# Shaping a minibinder against a DUF4160 protein

The binder covered a surface with two distinct halves. On one side, a target helix displayed a patch of aromatic rings, with an arginine further along its length. On the other, a strand near the N-terminus offered both hydrophobic and positively charged side chains. This surface belonged to a DUF4160 domain-containing protein from Cytophagaceae, and the sequence used may represent a single domain of it.

Target sequence: MPTIFRKQGWRVFFYSNEGNEQMHIHAIKGETEVKYWISQKLNMISYANSFNLKPMQQREIEELLIEQLPRIIKTWNNYFNFYQ

Starting binder, a helical minibinder of 93 residues: QNNLELLAELIAARTAKGDLVIAIALAEELIEKAEKKGDKEILAKLKKALKEVKKAFKEIEKKKFIDEKDHEEIEKFINKHMDEMFDLEEKLQ

Predicted starting complex, target first:
């Protein structure tokens, strides 16, 4: 599970075995879990699903994901394209 | 000594190399941030981390196989450096 960043109690990562799926991330904070799809082409995020996510937390994580979007895209591509 | 063990060691080598590429990329990004913020202490620590992860990558980049013990040691080394770099990133903010 490569970690992309940690900020404001969130840990944002992806699973190493999901490289054939559409680009996405998982974020956890305490008992809260959320998944977002990432569009490199559109430079956008899209909500996928969550557990125990409150509206204020959703706004918080979306702001962080938008801020870190270049690192998310770079890290995913570097990880799944390395040694290909 | 069996074929399954060799396959596991091949996968371990590829995994370790990929993890080190991620660590190198993170260090390079954070060095840029530290330079922009003018934080000389954090910049020095990040440059040291980058040097160490690059050295580790060079030591394994031509290895086709890594046994279980070496893989465990390399992953502990990588995790230590990743945690340090995330801690340094938090201090930059």
């Amino acid at each position: 599970m490569p970690t992309i960043f940690r900020k404001q109690g969130w840990r944002v990562f992806f699973y190493s075995n999901e490289g054939n799926e559409q680009m996405h991330i998982h974020a956890i904070k305490g008992e809260t879990e959320v998944k977002y799809w990432i569009s490199q082409k559109l430079n956008m995020i899209s909500y996928a699903n969550s557990f125990n996510l409150k509206p204020m937390q959703q706004r918080e994580i979306e702001e962080l994901l938008i801020e870190q979007l270049p690192r998310i895209i770079k890290t995913w591509n570097n990880y799944f394209n390395f040694y290909q | 000594q069996n074929n399954l063990e060799l396959l596991a060691e091949l996968i371990a080598a590829r995994t370790a190399k990929g993890d080190l590429v991620i660590a190198i990329a993170l260090a390079e990004e954070l060095i840029e941030k530290a330079e922009k913020k003018g934080d000389k202490e954090i910049l020095a620590k990040l440059k040291k981390a980058l040097k160490e992860v690059k050295k580790a990558f060079k030591e394994i980049e031509k290895k086709k196989f890594i046994d279980e013990k070496d893989h465990e040691e390399i992953e502990k080394f990588i995790n230590k450096h990743m945690d340090e770099m995330f801690d340094l990133e938090e201090k930059l903010q």

Every structure and every effect on binding described here was computed by a model that predicts complexes and assesses their interfaces; none was measured.

In the starting complex, the binder's first helix lay against target Thr75, Tyr79 and Phe82, while its second helix also reached Phe82. Its third helix faced the target's N-terminal strand, and both the first and third helices paired with target Arg71. Each candidate was made from, and compared with, the best design so far, called the template. Substitutions always refer to the binder.

## 1. Glu89Leu

Glu89Leu, in the third helix, was predicted to be very harmful. The glutamate had formed a salt bridge with target Arg71, and with leucine the model could no longer place the binder confidently. Leucine suits a helix but cannot balance a positive charge, so the lost pairing was the likely cause. The starting design remained the template.

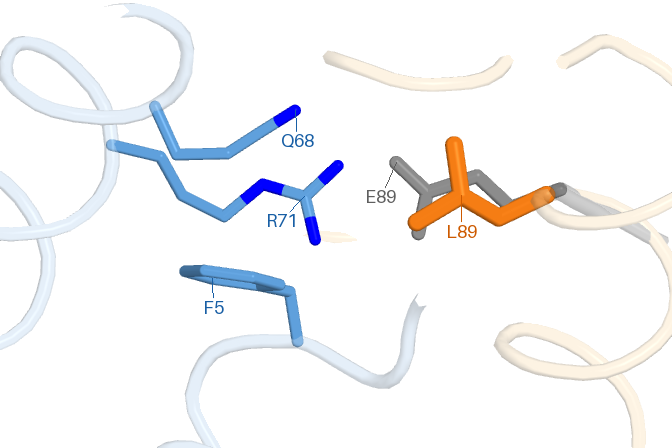
Glu89Leu, superimposed on the template's pose, near target Phe5, Gln68 and Arg71, with the old side chain gray, the new one orange and target residues blue. Throughout, dashed lines are the polar contacts of just the one model drawn; the text goes by what most predictions agree on, which may be fewer bonds.

## 2. Phe86Leu

The candidate carrying Phe86Leu was far inferior by the score. From the third helix, the phenylalanine had rested against target Thr3, Ile4, Phe5 and Arg6. No reliable binding mode emerged with leucine, which suggested that hydrophobicity alone could not replace a broad, flat ring along this stretch.

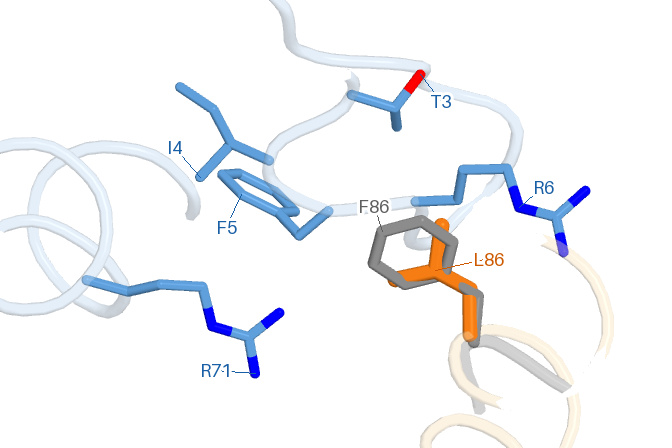
Phe86Leu beside target Thr3, Ile4, Phe5, Arg6 and Arg71.

## 3. Ile22Phe

Ile22Phe, in the first helix, was predicted to do substantial harm. The isoleucine had nestled against Thr75 and Tyr79 on the target helix, whereas the new complex was too uncertain to interpret. A longer, rigid ring may not have fitted the space between the helices, so the template kept its isoleucine.

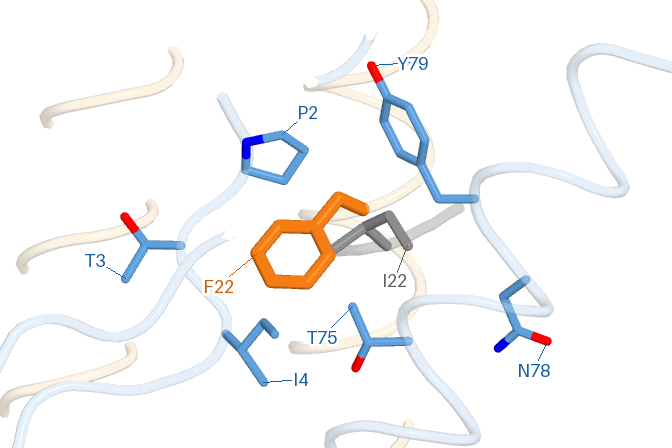
Ile22Phe among target residues including Pro2, Thr75, Asn78 and Tyr79.

## 4. Lys17Asp, Ile22Thr, Phe57Met and Glu89Gln

Together, Lys17Asp, Ile22Thr, Phe57Met and Glu89Gln gave a greatly inferior score. In the template, Lys17 and Phe57 leaned on target Phe82, Ile22 met target Thr75 and Tyr79, and Glu89 paired with target Arg71. The candidate reduced nonpolar surface and removed that pairing charge, and it had no dependable pose. Blame could not be assigned to any one substitution.

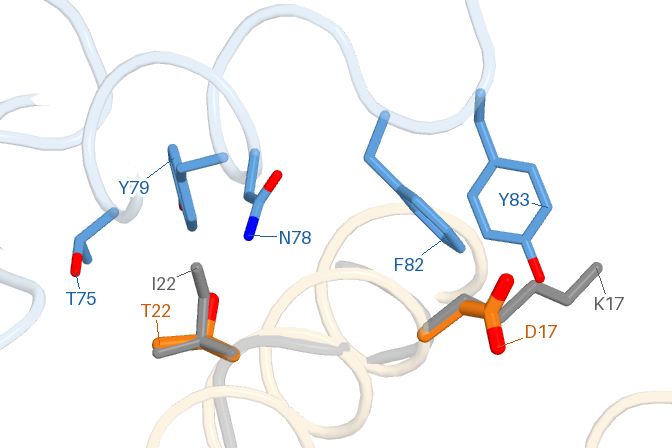
Ile22Thr and Lys17Asp, superimposed on the template's pose, near target Thr75, Tyr79, Phe82 and Tyr83.

## 5. Glu29Leu, Phe57Tyr, Phe86Met and Gln93Glu

The combination of Glu29Leu, Phe57Tyr, Phe86Met and Gln93Glu was predicted to be severely harmful. Glu29 had formed a salt bridge with target Arg71, Phe57 had touched target Phe82, Phe86 had covered the target strand, and Gln93 had hydrogen-bonded to target Lys7. The binder's placement became uncertain. Losing the ring at 86 was a plausible contributor, given the second candidate, but was not isolated here.

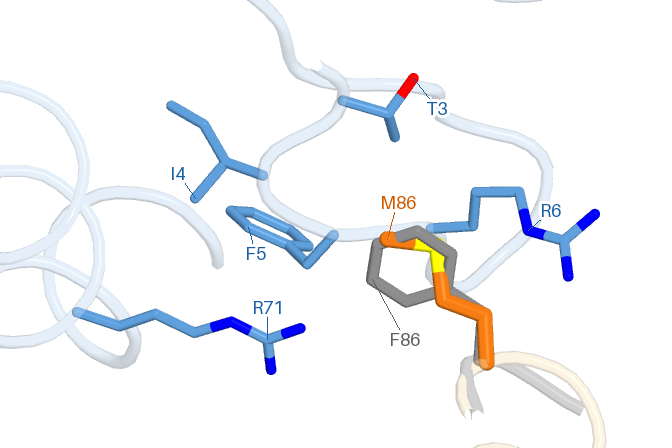
Phe86Met alongside target Thr3, Ile4, Phe5, Arg6 and Arg71.

## 6. Gly18Ala

Gly18Ala, in the first helix, was far superior by the score. Glycine had only grazed target Phe82, while alanine settled against target Tyr79 and Tyr83. Its methyl group probably filled a small gap beside the rings. Alanine also favors helical structure more than glycine does, which may have steadied this part of the binder. This candidate became the template.

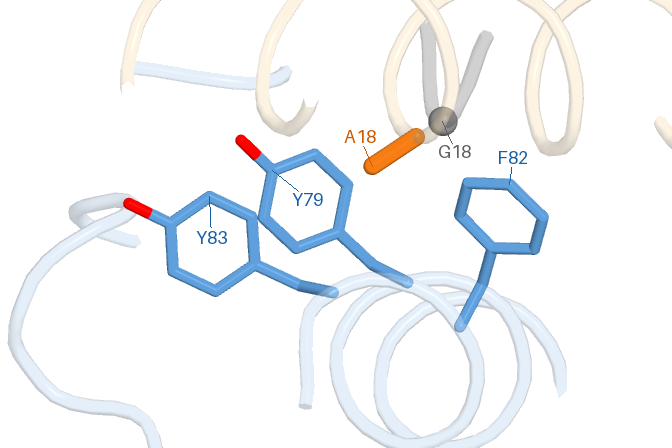
Gly18Ala facing target Tyr79, Phe82 and Tyr83.

## 7. Phe86Trp

Phe86Trp was predicted to be strongly harmful. The phenylalanine's fit against target Thr3 through Arg6 gave way to a complex the model could not resolve with confidence. Since both the smaller leucine and the larger tryptophan had fared poorly, the site appeared to select for size and shape, with aromatic character alone being insufficient.

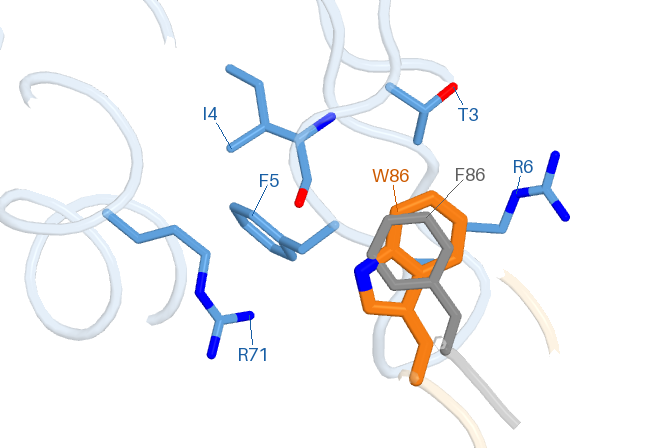
Phe86Trp next to target Thr3, Ile4, Phe5, Arg6 and Arg71.

## 8. Asp19His

Asp19His, in the first helix, was predicted to be very helpful. Aspartate had made only glancing contact with target Pro2 and Tyr79, whereas histidine lay against Pro2. A ring is plausibly a better neighbor for proline than a carboxylate, which is costly to shield from water.

The gain came even though binder Arg14 and Ala18 lost contact with target Tyr83, and binder Ile22 with target Pro2. A better design therefore did not need to retain every contact. His19 joined Ala18 in the template.

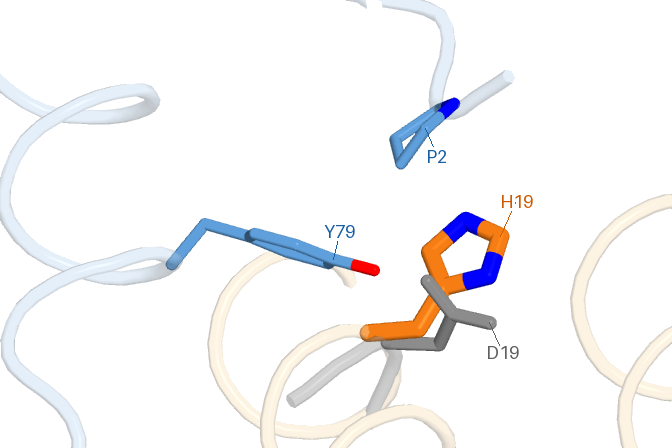
Asp19His near target Pro2 and Tyr79.

## 9. Lys17Ala, Glu29Ile, Leu30Tyr and Asp83Gln

With Lys17Ala, Glu29Ile, Leu30Tyr and Asp83Gln, the candidate was far inferior by the score. Lys17 had lain against target Phe82, and Leu30 had brushed target Arg71. Glu29 and Asp83 had formed salt bridges with target Arg71 and Arg6, respectively. No trustworthy pose remained. Removing both acids from a basic surface could account for this, although the other substitutions may have contributed.

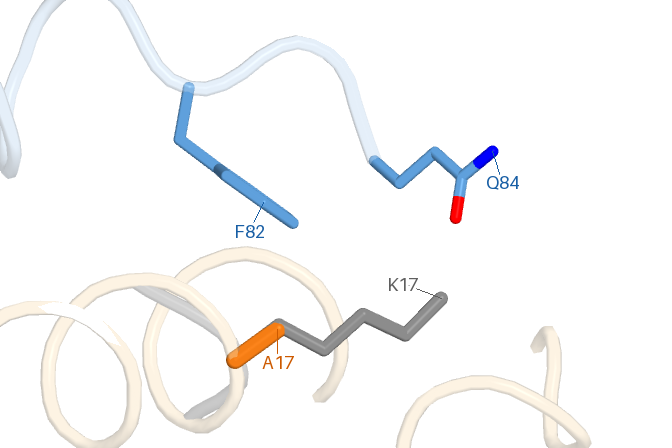
Lys17Ala, superimposed on the template's pose, near target Phe82 and Gln84.

## 10. Glu52Lys

Glu52Lys, in the second helix, was predicted to be harmless, though without benefit. Neither side chain made lasting contact with the target, which probably explained why a charge reversal mattered so little. Binder Arg14 regained contact with target Tyr83, but the template was not replaced.

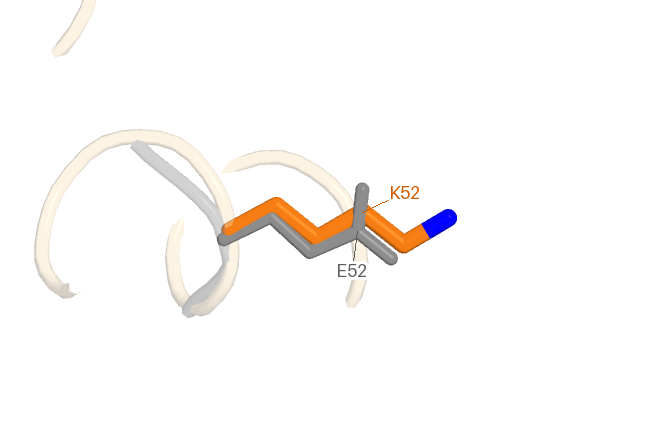
Glu52Lys, with no target residue close enough to be drawn.

## 11. His19Leu, Glu29Lys, Phe57Tyr and Phe86Leu

A large loss was predicted for His19Leu, Glu29Lys, Phe57Tyr and Phe86Leu together. The original side chains had engaged target Pro2, Arg71, Phe82 and the N-terminal strand, respectively, and the candidate could not be positioned reliably. Phe86Leu had already been damaging alone, and Glu29Lys put a positive charge where an acid had met target Arg71. The result therefore revealed little about positions 19 and 57.

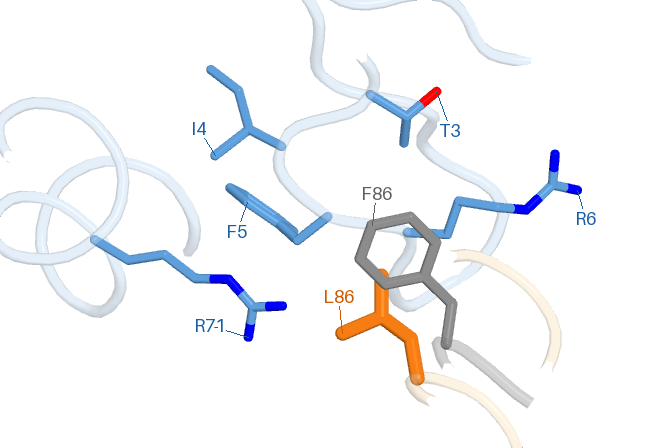
Phe86Leu shown with target Thr3, Ile4, Phe5, Arg6 and Arg71.

## 12. Glu61Leu

Glu61Leu, in the second helix, left the score essentially unchanged. Glutamate had no persistent partner on the target, and leucine only skimmed target Phe82. The added hydrophobic surface was apparently too peripheral to matter, and it was not carried forward.

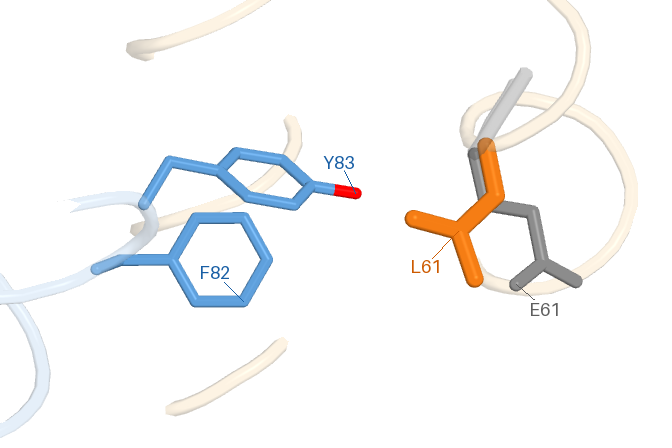
Glu61Leu in the vicinity of target Phe82 and Tyr83.

## 13. Ala18Met

Ala18Met was markedly inferior by the score. Alanine had rested on target Tyr79, while methionine extended to target Phe82 and Tyr83 as well. However, binder Phe57 lost its contact with target Phe82, suggesting that the longer side chain disturbed the surrounding fit. Alongside Gly18Ala, this pointed to a space suited to a methyl group but too tight for methionine. Ala18 stayed.

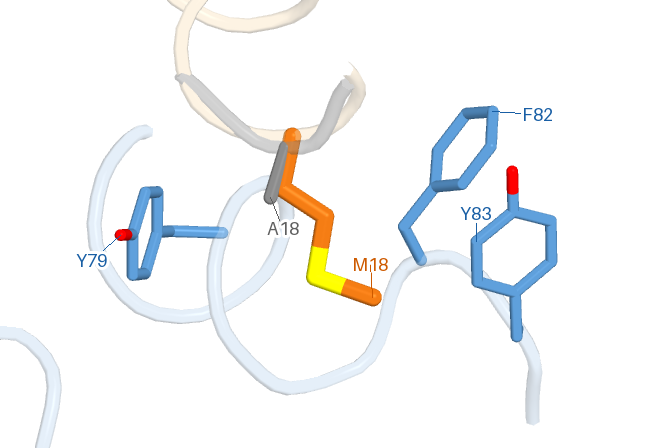
Ala18Met against target Tyr79, Phe82 and Tyr83.

## 14. Arg14Asn, Lys17Leu, Asp39Asn and Glu61Asp

Arg14Asn, Lys17Leu, Asp39Asn and Glu61Asp were collectively predicted to be neutral. Leucine at 17 met target Phe82 just as lysine had, consistent with the contact depending on the hydrocarbon portion of the side chain. Asn14 lightly touched target Phe82, where Arg14 had lacked a stable partner. Positions 39, in a loop, and 61 made no sustained target contact before or after. The template stood.

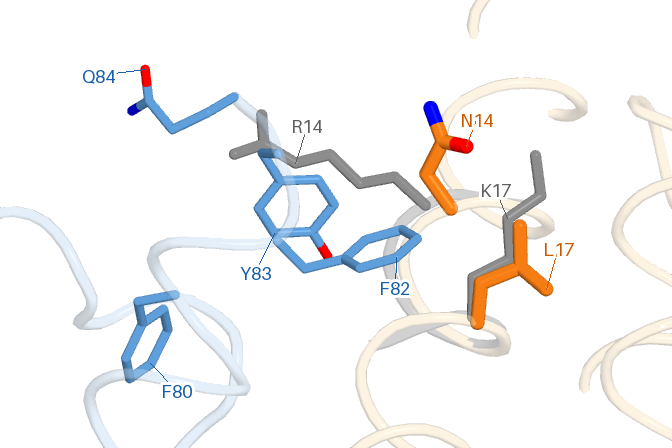
Lys17Leu and Arg14Asn near target Phe80, Phe82, Tyr83 and Gln84.

## 15. Phe57Tyr

On its own, Phe57Tyr was about equal to the template by the score. Tyrosine preserved the ring contact with target Phe82, and binder Arg14 again reached target Tyr83. The extra hydroxyl seemed to be tolerated, making this substitution an unlikely main cause of the losses in candidates 5 and 11. With no gain, Phe57 was retained.

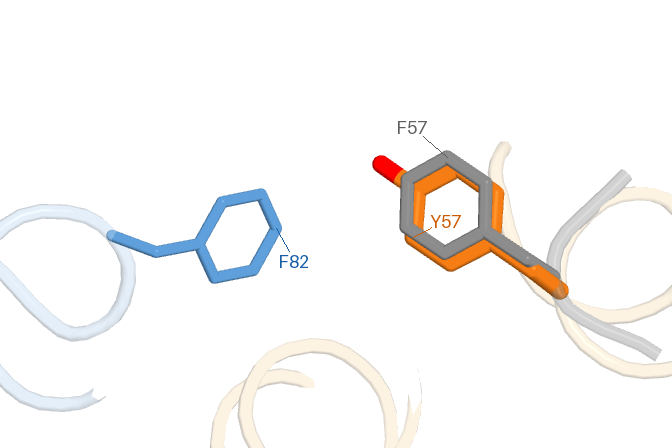
Phe57Tyr beside target Phe82.

## 16. Glu29Arg

Glu29Arg, in the first helix, was predicted to be highly harmful. The glutamate had formed a salt bridge with target Arg71, and its replacement left the binding mode unresolved. An arginine facing target Arg71, with target Lys74 nearby, probably exchanged attraction for repulsion. This agreed with the earlier combinations that had removed Glu29, although it did not separate the cost of losing the acid from that of adding a base.

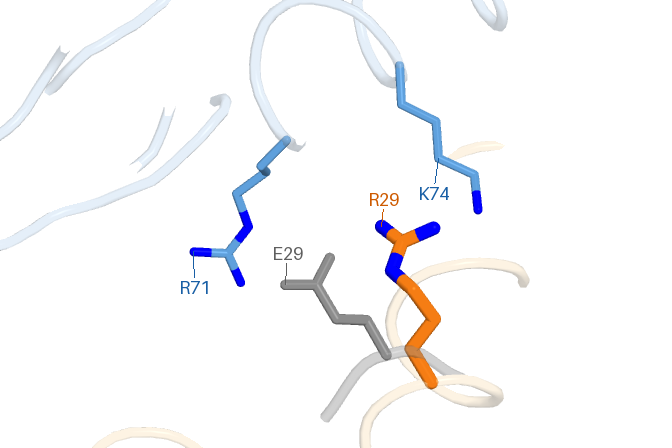
Glu29Arg near target Arg71 and Lys74.

## 17. Arg14Leu, Val21Leu, Met82Gln and Phe86Ile

The set Arg14Leu, Val21Leu, Met82Gln and Phe86Ile proved far inferior by the score. In the template, Arg14 had no regular partner, Val21 pressed against target Phe82, Met82 grazed target Thr3, and Phe86 lay along the target strand. The model found no convincing arrangement for the candidate. Replacing Phe86 was again a likely cause, leaving the individual effects of the other substitutions unknown.

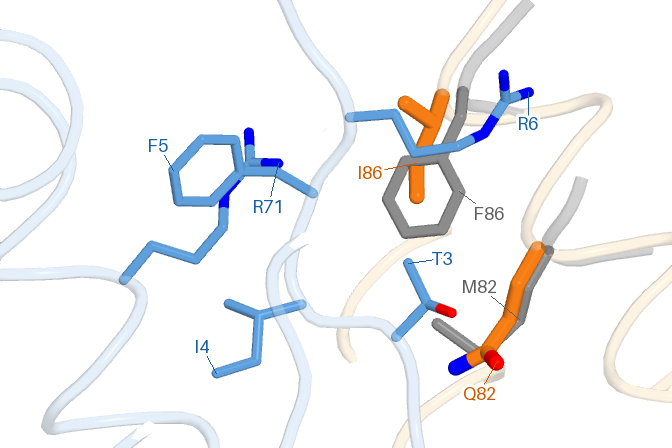
Phe86Ile and Met82Gln with target Thr3, Ile4, Phe5, Arg6 and Arg71.

## 18. Thr15Glu, Glu59Lys, Asp83Glu and Gln93Asp

Thr15Glu, Glu59Lys, Asp83Glu and Gln93Asp were together predicted to be helpful. In the first helix, Thr15 had scarcely reached target Ser16 and Tyr79, whereas Glu15 hydrogen-bonded to Ser16 and rested on target Tyr83. In the third helix, the longer Glu83 kept the salt bridge with target Arg6 and added one with target Arg11. At the C-terminus, Gln93 no longer had a consistent partner in the template, but Asp93 paired with target Lys7. Position 59 stayed out of steady contact.

Elsewhere, binder Ala18 regained target Tyr83 and binder Glu89 gained a salt bridge with target Lys7. Binder Lys33 exchanged one like-charged neighbor, target Arg71, for another, target Lys7. Better charge complementarity along the strand was a reasonable explanation, but no single substitution could be credited. All four entered the template.

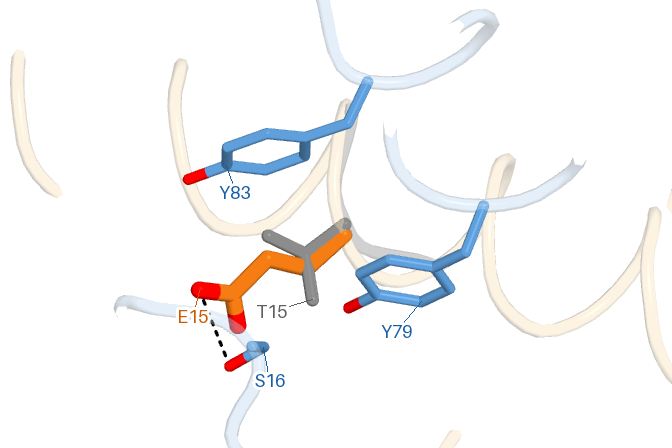
Thr15Glu near target Ser16, Tyr79 and Tyr83.

## 19. Arg14Val

Arg14Val, in the first helix, was predicted to make no appreciable difference. In this template the arginine lay against target Tyr83, and valine did the same, while binder Glu15 and Ala18 lost their contacts with that ring. Such contacts had come and gone before, suggesting a forgiving edge of the interface. Arg14 was kept.

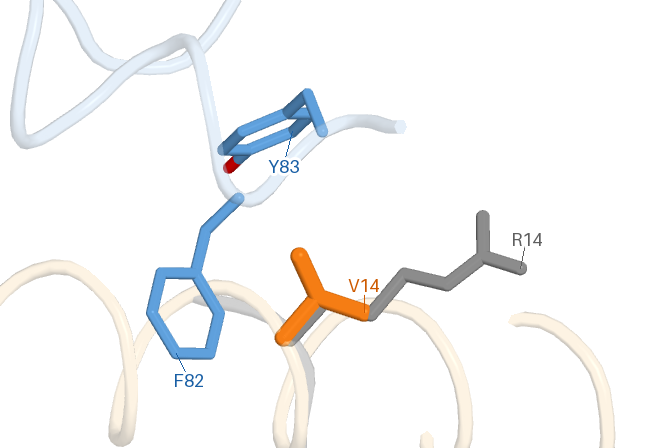
Arg14Val next to target Phe82 and Tyr83.

## What this target wants from a binder

Candidate 18 was the best design overall. It carried Thr15Glu, Gly18Ala, Asp19His, Glu59Lys, Asp83Glu and Gln93Asp, was far superior to the starting binder by the score, and had a confidently predicted interface.

Final binder: QNNLELLAELIAAREAKAHLVIAIALAEELIEKAEKKGDKEILAKLKKALKEVKKAFKKIEKKKFIDEKDHEEIEKFINKHMEEMFDLEEKLD

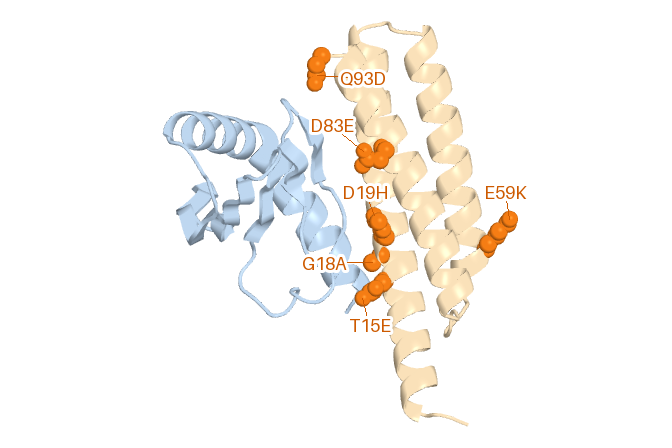
The whole final complex, with the target pale blue, the binder pale orange and side chains that differ from the start as orange spheres.

The predictions favored closely fitted side chains against the target's helix. Binder position 18 preferred alanine to either glycine or methionine beside target Tyr79, Phe82 and Tyr83, and position 22 preferred isoleucine to phenylalanine against target Thr75, Asn78 and Tyr79. Binder Lys17, Val21 and Phe57 surrounded target Phe82, with tyrosine tolerated at 57 and, in combination, leucine at 17. Nearby, histidine at 19 was favored over aspartate against target Pro2.

Along the target's strand, the predictions favored phenylalanine at binder position 86, since every candidate that replaced it fared far worse. Acids suited the basic residues around it: binder Glu29 and Glu89 met target Arg71, Glu83, Asp87 and Glu90 met target Arg6, Glu83 also reached target Arg11, and Glu89 and Asp93 met target Lys7. The evidence was most direct for positions 29 and 89. Glu15, Glu83 and Asp93 were supported only as part of a group, and Asp87 and Glu90 were never varied.

Changes at the margins, such as binder positions 14, 52 and 61, offered little. The predictions argued most strongly against adding bulk at 18 or 22, replacing the phenylalanine at 86, and removing or reversing the negative charges facing target Arg71.